The starting design was an antibody Fv, modeled against a cyclic nucleotide-binding domain-containing protein from Burkholderiales. Everything said here about structure and binding was predicted by computation, and none of it comes from an assay.

Target sequence: MKKFEPAQDGDESRPAPLDADERTEAPTDVSWPARAAKISAKPHPRDAGTALFMQLWRSDGHGLELNDAEMRALAQYLDFALVPAGAELIAQDERGDFLLVLLEGRIGVEHVRPSGERPRLAEARAGDLLGEMSLLDAGPRSTACTTRTPCLVAVLEARRLDAMMESAPRLALAVVTALARRLSLRLREVSARLSALLGGA

Starting design: VH: EVKLVESGPELKKPGETVKISCKASGFTFTDHSMNWVKQAPGKGLKWMGWIRTDTGNPTYADDFKGRFAFSLETSASTAYLQINNLKNEDTATYFCARRGEIPFVLAYWGQGTTLTVSS VL: DIVMTQAPATLSVTPGDRVSLSCRASQSLGDYLYWYQQKSHESPRLLLKYANELESGIPSRFSGSGSGSDFTLTINSVEPEDVGMYYCQNIVKLPVTFGGGTKLEIK

Folding the sequences together gives this model.
Amino acid sequence: MKKFEPAQDGDESRPAPLDADERTEAPTDVSWPARAAKISAKPHPRDAGTALFMQLWRSDGHGLELNDAEMRALAQYLDFALVPAGAELIAQDERGDFLLVLLEGRIGVEHVRPSGERPRLAEARAGDLLGEMSLLDAGPRSTACTTRTPCLVAVLEARRLDAMMESAPRLALAVVTALARRLSLRLREVSARLSALLGGA
Amino acid sequence: EVKLVESGPELKKPGETVKISCKASGFTFTDHSMNWVKQAPGKGLKWMGWIRTDTGNPTYADDFKGRFAFSLETSASTAYLQINNLKNEDTATYFCARRGEIPFVLAYWGQGTTLTVSS
Amino acid sequence: DIVMTQAPATLSVTPGDRVSLSCRASQSLGDYLYWYQQKSHESPRLLLKYANELESGIPSRFSGSGSGSDFTLTINSVEPEDVGMYYCQNIVKLPVTFGGGTKLEIK
């Protein structure tokens, strides 16, 4: 079985990694290649993955309209991976430098309690982003994400987003706008639930 | 057990419309996209495109844009292929097929629907 | 489009023979090459994944090799039930394309 190749950090044609350093011994400092190896994720061809990515992008409003050439260019910053069912894509309290876009399959978003219980908070569906908060604020993962079916995901590493901001600002704007919309919707959802709880008091 | 059961043989005249069904069982229908494959008599396999069963969004190979339509009836776990304005070259066996673990790699196939279009 | 070229078009063999079927791609596929078998009046059946991994339930007399743009399906000792068409498949670049097929028949 072909394992996921390490990131092409040494490729002379690729942007240099952003300020990757060893300054802190965080409890969990896990890159996508390391996570992929742990869960036996398998790389998927970029062009085939791009087709699924573009179909999802067209079917949902992300704020910025991108033409097909722009969507293909955006996809060049992504890696695509097949992930078996039952795999932990994101471990709670781990520090990660990537986000995921679910292209196909279902993922359970869970809270890991000290008891070991993993109550399900939400289910992610195609088009959803996962791990975006850690990418934005460099904090540890607040939840665990476990595949419930075999999944295809697109992976965006933090260093690739930063390279995109330098080399292709319009594409970076599209990504940031999509993230902002997701965060806004989540905030509304949390506010509504909080309001209902306080109203029930 | 994953099963894909297609509708029975069709005999049609040029200009007519046909709608082929593919009923799925043994899995959650919305978890896996459905592909369609054409095989003309004595010929090889030709991929027609796919439809996402979670969104209903179809994608067609270039040769199948226009007269061909993929659709779903999610409540019945059924995918449909409709061919409008039938032509003689539409005479073929049409397969529905589902991926296994790898997108576009077709691990599960319907039995095929034979369509004959003749004057 | 990635063109998949299979050779020979027809292969006539005696049971017990070791046979090899060729598939060439017009662009590199890495190891993302898939093989199917289709017996007369049946649906295609997935045989091999990633050029050389047997699908569950496929007899071990089937094997695959190659990478990049040149691939081979080998049947170590042909059995009468192996008669049929064999197709290779590209999924690296859309549209998905199949080779024209190799017909395996018994002399």
């Amino acid at each position: 079985m072909k394992k996921f190749e390490p990131a092409q950090d040494g490729d002379e044609s690729r942007p240099a990694p952003l300020d990757a350093d060893e300054r802190t011994e965080a409890p969990t400092d896990v890159s996508w290649p390391a996570r992929a190896a742990k869960i036996s994720a398998k790389p998927h061809p970029r062009d085939a993955g791009t087709a699924l990515f573009m179909q999802l992008w067209r079917s949902d409003g992300h704020g910025l309209e991108l033409n097909d050439a722009e969507m293909r260019a955006l996809a060049q910053y992504l890696d695509f991976a097949l992930v078996p069912a039952g795999a932990e894509l994101i471990a709670q309290d781990e520090r990660g430098d990537f986000l995921l876009v679910l292209l196909e399959g279902r993922i359970g978003v869970e809270h890991v309690r000290p008891s070991g219980e993993r109550p399900r908070l939400a289910e992610a569906r195609a088009g959803d982003l996962l791990g975006e908060m850690s990418l934005l604020d460099a904090g540890p993962r607040s939840t665990a994400c476990t595949t419930r079916t075999p999944c295809l995901v697109a992976v965006l590493e933090a260093r690739r987003l930063d390279a995109m901001m330098e080399s292709a600002p319009r594409l970076a704007l599209a990504v940031v706008t999509a993230l902002a919309r997701r965060l806004s919707l989540r905030l509304r959802e949390v506010s509504a639930r909080l309001s209902a709880l306080l109203g029930g008091a | 057990e994953v099963k894909l059961v297609e509708s029975g043989p069709e005999l049609k005249k040029p200009g007519e419309t046909v709608k082929i069904s593919c009923k799925a069982s043994g899995f959650t229908f919305t978890d896996h996209s459905m592909n369609w494959v054409k095989q003309a008599p004595g010929k090889g396999l030709k991929w027609m495109g796919w439809i996402r069963t979670d969104t209903g969004n179809p994608t067609y190979a270039d040769d199948f844009k226009g007269r061909f339509a993929f659709s779903l009836e999610t409540s019945a776990s059924t995918a449909y292929l409709q061919i409008n304005n039938l032509k003689n070259e539409d005479t073929a066996t049409y397969f529905c097929a589902r991926r296994g673990e790898i997108p576009f790699v077709l691990a599960y196939w319907g039995q095929g629907t034979t369509l004959t279009v003749s004057s | 489009d990635i063109v998949m070229t299979q050779a020979p078009a027809t292969l006539s063999v005696t049971p017990g023979d070791r046979v090899s079927l060729s598939c060439r791609a017009s662009q590199s596929l890495g190891d993302y090459l898939y093989w199917y078998q289709q017996k007369s009046h049946e649906s295609p059946r997935l045989l091999l994944k990633y050029a050389n991994e047997l699908e569950s339930g496929i007899p071990s007399r089937f094997s695959g090799s190659g990478s990049g743009s040149d691939f081979t399906l080998t049947i170590n000792s042909v059995e009468p039930e192996d008669v049929g068409m064999y197709y290779c498949q590209n999924i690296v670049k859309l549209p998905v394309t199949f080779g024209g097929g190799t017909k395996l028949e018994i002399k």

Numbering runs sequentially along each chain. Residues marked VH or VL are the binder's, and all others are the target's.

VH Ser33 and VH Arg99 met Glu104 on a target strand, while VH Asp31 paired with Arg106 in the following loop. CDR-H2 lay against the helix bearing Leu52, Gln55 and Leu56, and the tip of CDR-H3 covered Leu52, Leu82 and Leu152. VL followed the loop from Lys42 to Pro45 and the start of that helix.

## Step 1: VH Trp50

The first change put glutamate in place of VH Trp50, a CDR-H2 residue that rested on Leu52. In the model, it appeared to impair binding. Glutamate only grazed Leu52 and Gln55, and a new hydrogen bond from VH Thr30 to Arg106 did not compensate. A small, charged side chain was probably a poor cover for leucine.

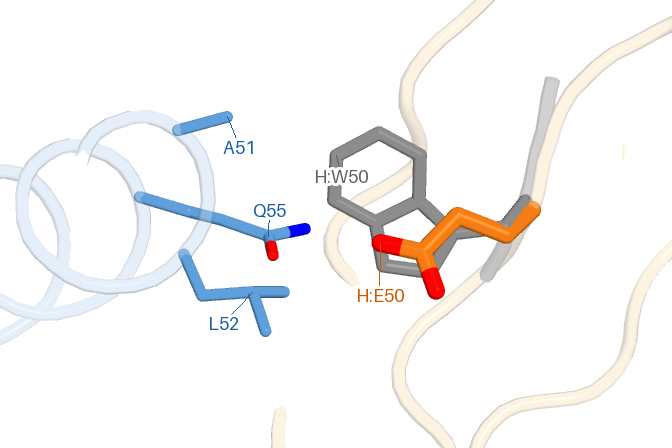
Glutamate in place of VH Trp50 near Ala51, Leu52 and Gln55, with the old side chain gray, the new one orange and target residues blue. Throughout, dashed lines are the polar contacts of just the one model drawn; the discussion ignores those that don't recur across predictions.

## Step 2: VL Asp31

Proline went in place of VL Asp31, which brushed Lys2 from CDR-L1. Predicted binding held steady, and the change was not kept. Proline made no lasting contact, and VL Lys93 left Asp47. Neither of the lost contacts seemed to matter much.

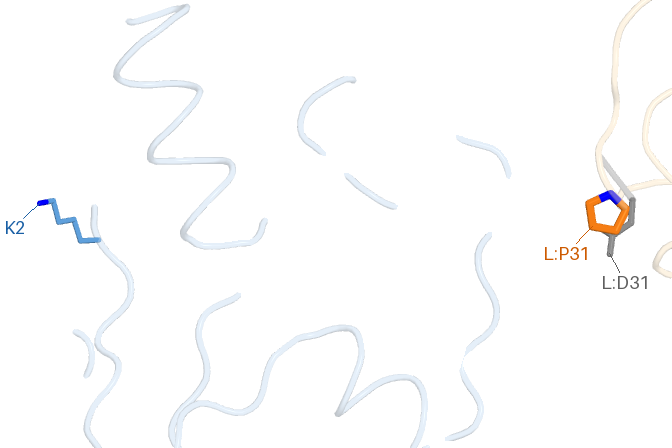
Proline in place of VL Asp31, with Lys2.

## Step 3: VL Glu53

Methionine in place of VL Glu53 changed a CDR-L2 residue that formed a salt bridge with Lys42. Compared with the parent sequence, it was predicted to preserve affinity, and it was set aside. Methionine found no stable partner. The bridge may have been worth little, as is common when water competes for both charges.

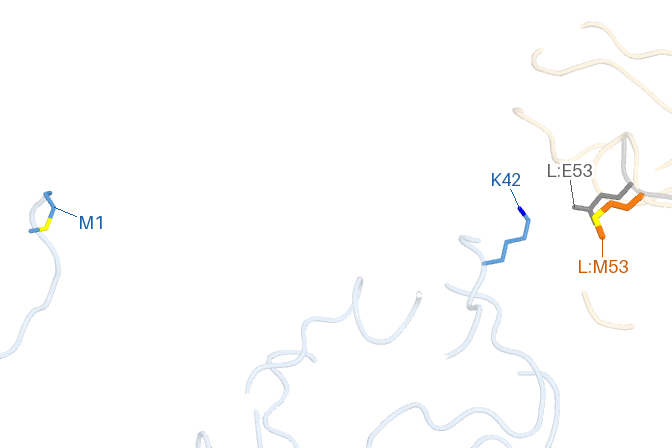
Methionine in place of VL Glu53, with Met1 and Lys42.

## Step 4: VH His32

Tyrosine was tried in place of VH His32, a CDR-H1 residue in faint contact with Glu104. The variant was predicted to bind better and became the parent sequence. Tyrosine settled against Thr149, and VH Arg99 gained a hydrogen bond to the Pro150 backbone. The larger ring apparently reached a loop that histidine had not.

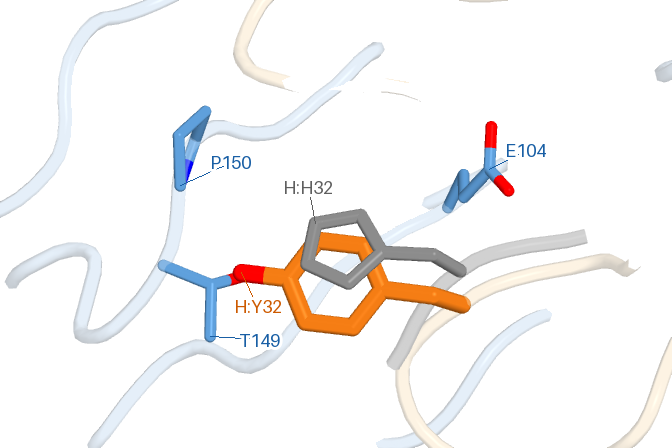
Tyrosine in place of VH His32, with Glu104, Thr149 and Pro150.

## Step 5: VH Trp50

This step modeled leucine in place of VH Trp50, the ring lying on Leu52. Predicted binding was impaired. Leucine kept no consistent contact with the target. Taken with the glutamate result, this suggested that the position needed tryptophan's reach and broad face, beyond simple hydrophobicity.

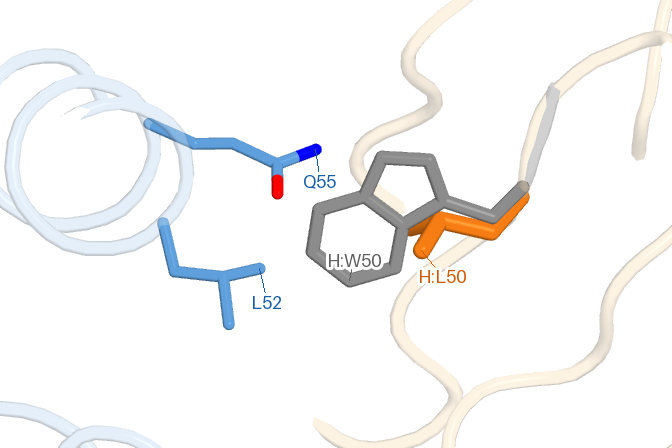
Leucine in place of VH Trp50, with Leu52 and Gln55.

## Step 6: VH Asp31

Glutamine went in place of VH Asp31, which lay against Arg106 in a salt bridge. Predicted binding deteriorated sharply. The variant could not be placed on the target with confidence, so its contacts were unknown. Glutamine is polar but neutral, which pointed to the lost negative charge as a likely cause.

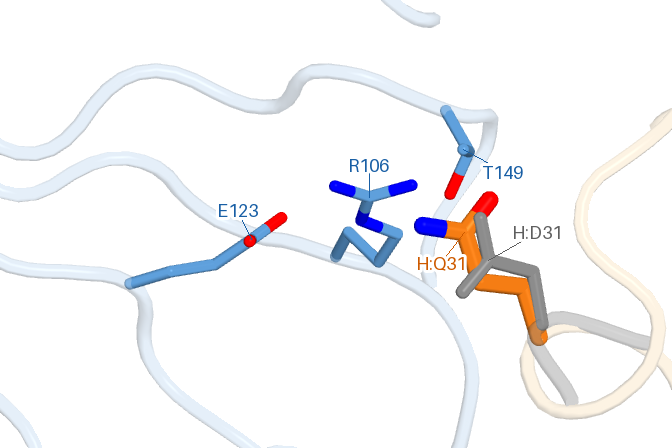
Glutamine in place of VH Asp31, overlaid on the parent's pose, with Arg106, Glu123 and Thr149.

## Step 7: VH Tyr32

Arginine in place of VH Tyr32 exchanged the ring that leaned on Thr149. It was predicted to reduce affinity greatly. Arginine scarcely reached Pro150, and VH Arg99 lost its bond to that residue's backbone, although VH Pro103 gained packing on Leu52 and Leu82. A flexible cation probably fitted the loop poorly and may have been repelled by nearby Arg106.

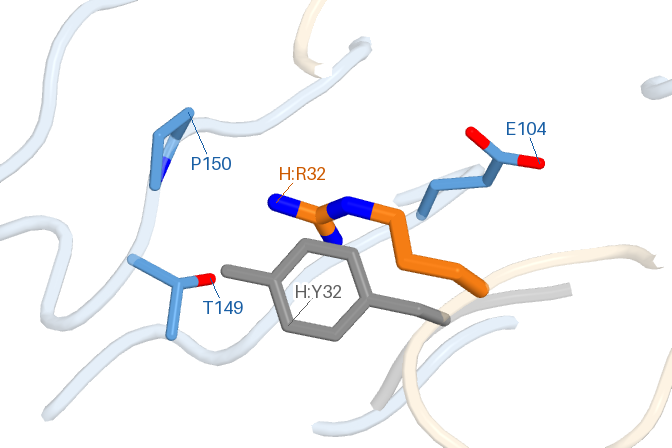
Arginine in place of VH Tyr32, with Glu104, Thr149 and Pro150.

## Step 8: VL Tyr32

Histidine was tried in place of VL Tyr32, which lay along Pro43 and Pro45 from CDR-L1 and hydrogen-bonded to the Pro43 backbone. The variant probably bound about as well as the parent sequence, which was retained. Histidine kept only the packing on Pro45, suggesting that a ring against this proline was enough.

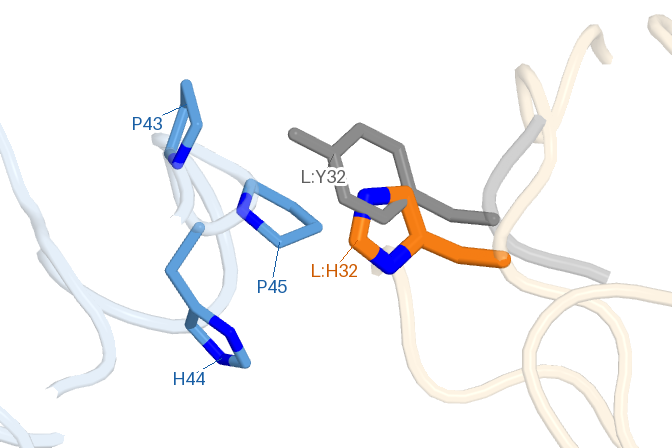
Histidine in place of VL Tyr32, with Pro43, His44 and Pro45.

## Step 9: VH Asp31

Valine went in place of VH Asp31, the salt-bridge partner of Arg106. In the model, it appeared to impair binding severely. The Fv shifted, leaving valine against Leu185. VH Tyr32 lost Thr149, VH Ser33 lost a hydrogen bond to Glu104, and VH Arg99 stopped packing on Glu104. With both neutral replacements faring badly, the aspartate's charge seemed to help anchor the pose.

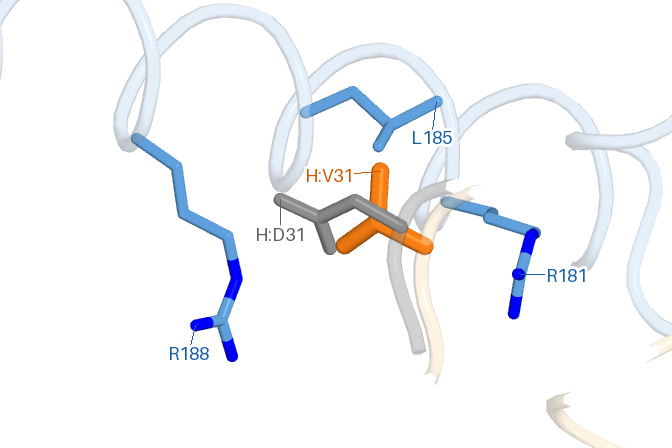
Valine in place of VH Asp31, with the parent overlaid on the variant's pose, near Arg181, Leu185 and Arg188.

## Step 10: VH Arg99

The next change was tyrosine in place of VH Arg99, in CDR-H3. The arginine packed and formed a salt bridge with Glu104, and hydrogen-bonded to the Pro150 backbone. Predicted binding improved, and this variant became the parent sequence.

Tyrosine lay against Glu104 and hydrogen-bonded to it. VH Thr30 gained a backbone hydrogen bond to Arg106, VH Asp31 a salt bridge with Arg148, and VH Trp50 contact with Glu104. Meanwhile, VH Glu101 left Pro150, and VH Pro103 left His44 and Leu152. The rigid ring may have seated CDR-H1 and CDR-H2 better, outweighing the lost charge pair.

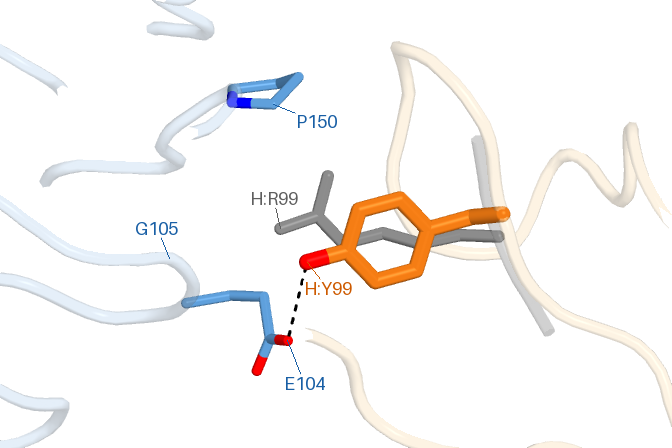
Tyrosine in place of VH Arg99, with Glu104, Gly105 and Pro150.

## Step 11: VH Gly100

Glutamate in place of VH Gly100 added a side chain where CDR-H3 just skimmed Pro150. It was predicted to preserve affinity and was not carried forward. Glutamate also only skimmed Pro150, so it probably had room but no partner. A hydrogen bond to Gln55 passed from VH Thr59 to VH Arg52, and VH Pro103 regained Leu152.

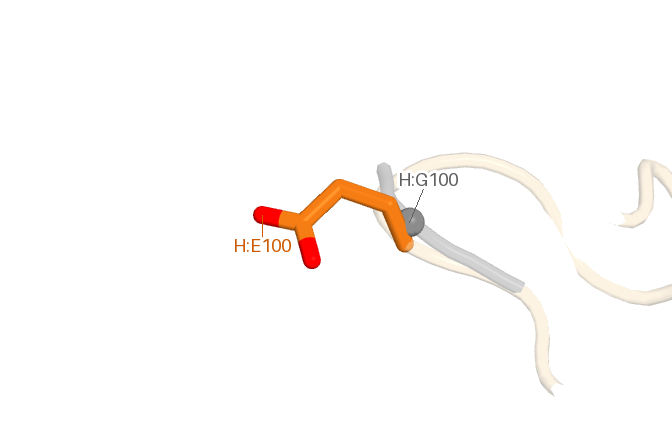
Glutamate in place of VH Gly100, with no target residue close enough to draw.

## Step 12: VH Arg52

Tyrosine was tried in place of VH Arg52, in CDR-H2, which touched Leu56, hydrogen-bonded to the Leu103 backbone and formed a salt bridge with Glu104. The variant probably bound about the same, so the parent sequence stood. Tyrosine kept the Leu56 and Leu103 interactions and reached Ala126, while VH Asn57 and the VH Pro58 backbone bonded to Gln55. These gains may have offset the lost bridge and the lost packing of VH Asp54 on Arg106.

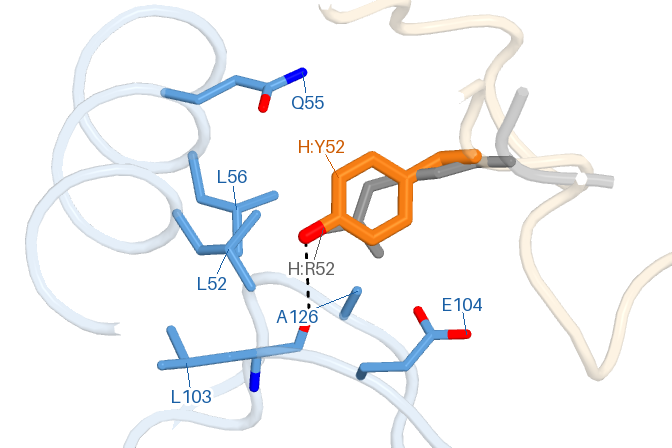
Tyrosine in place of VH Arg52, with Gln55, Leu56, Leu103, Glu104 and Ala126.

## Step 13: VH Tyr32

This step modeled leucine in place of VH Tyr32, which by then covered both Thr149 and Pro150. It appeared to impair predicted binding. Leucine made only glancing contacts with those residues, Glu104 and Gly105, and VH Asp54 lost its packing on Arg106. Since histidine, arginine and leucine all trailed tyrosine, the site seemed to favor a large, flat ring.

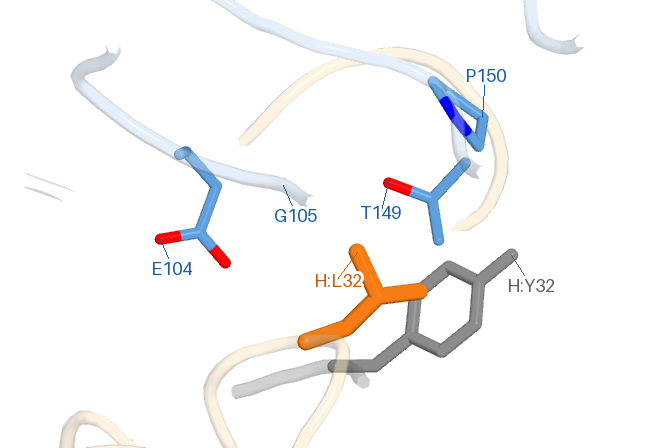
Leucine in place of VH Tyr32, with Glu104, Gly105, Thr149 and Pro150.

## Step 14: VH Ser33

Histidine went in place of VH Ser33, a CDR-H1 residue that hydrogen-bonded to Glu104 through both backbone and side chain. Predicted binding deteriorated. Histidine still bonded to Glu104, but the backbone bond disappeared, VH Trp50 left Glu104, and VH Asp54 lost its salt bridge with Arg106. The ring was probably too bulky for so close an approach.

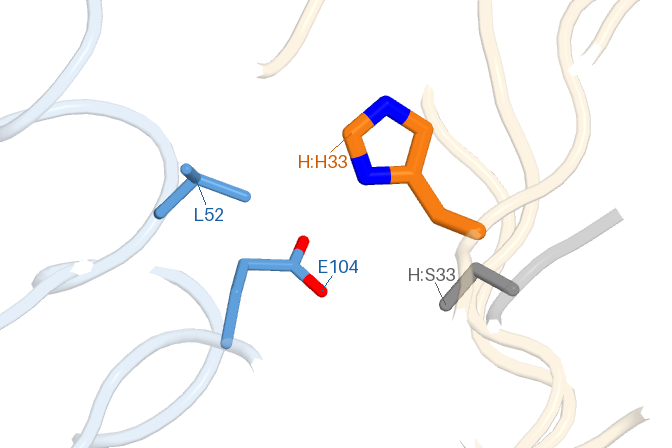
Histidine in place of VH Ser33, with Leu52 and Glu104.

## Step 15: VH Tyr99

Lysine in place of VH Tyr99 exchanged the ring that packed and hydrogen-bonded with Glu104. It was predicted to reduce affinity. Lysine formed a salt bridge with Glu104, and the CDR-H3 contacts lost in step 10 returned. However, VH Thr30 lost its bond to Arg106, VH Asp31 its bridge to Arg148, and VH Tyr32 its packing on Thr149. Both cations thus trailed tyrosine, plausibly because they supported CDR-H1 less well.

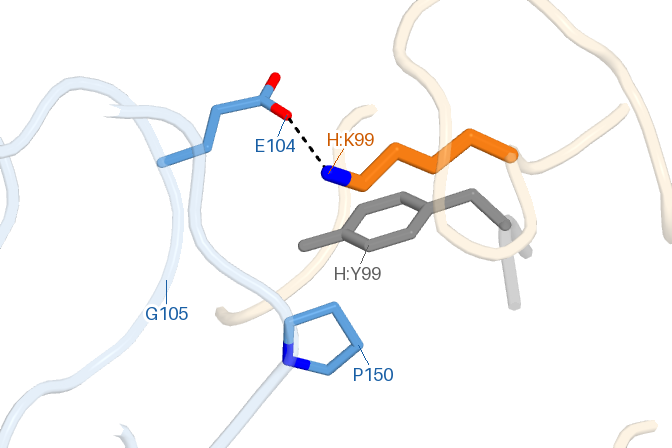
Lysine in place of VH Tyr99, with Glu104, Gly105 and Pro150.

## Step 16: VL Val92

Threonine was tried in place of VL Val92, which touched Pro45 from CDR-L3 and shared a backbone-to-backbone hydrogen bond with Ala48. The variant probably bound about as well as the parent sequence and was not kept. Both contacts survived, likely because threonine has nearly the shape of valine.

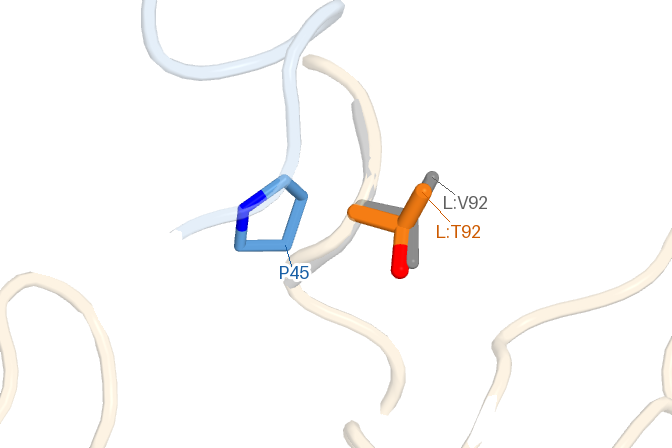
Threonine in place of VL Val92, with Pro45.

## The final design and what the target favored

The best design came from step 10 and carried tyrosine in place of both VH His32 and VH Arg99. It was predicted to bind far better than the starting design, with a confidently modeled interface.

Final design: VH: EVKLVESGPELKKPGETVKISCKASGFTFTDYSMNWVKQAPGKGLKWMGWIRTDTGNPTYADDFKGRFAFSLETSASTAYLQINNLKNEDTATYFCARYGEIPFVLAYWGQGTTLTVSS VL: DIVMTQAPATLSVTPGDRVSLSCRASQSLGDYLYWYQQKSHESPRLLLKYANELESGIPSRFSGSGSGSDFTLTINSVEPEDVGMYYCQNIVKLPVTFGGGTKLEIK

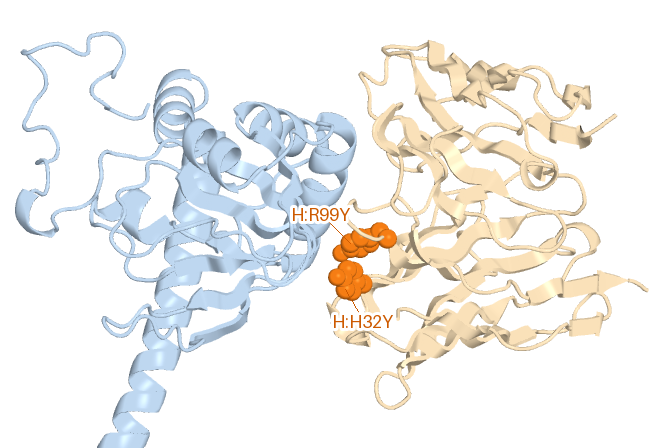
The whole final complex, with the target pale blue, the binder pale orange and the changed side chains as orange spheres.

The predictions favored an interface built around Glu104 and its neighboring loops. VH position 31 called for an acid, with aspartate meeting Arg106 at first and Arg148 in the final design. VH position 32 favored tyrosine over Thr149 and Pro150. Glu104 was best served by a small hydrogen-bonding serine at VH position 33 and a packed tyrosine at VH position 99, while Leu52 favored the broad ring of VH Trp50.

VH positions 52 and 100 and VL positions 31, 32, 53 and 92 each tolerated the one alternative tried, without a predicted gain. The predictions argued against neutralizing VH Asp31, giving up the ring at VH Tyr32, enlarging VH Ser33, shrinking VH Trp50, or trading VH Tyr99 for a cation simply because Glu104 was acidic.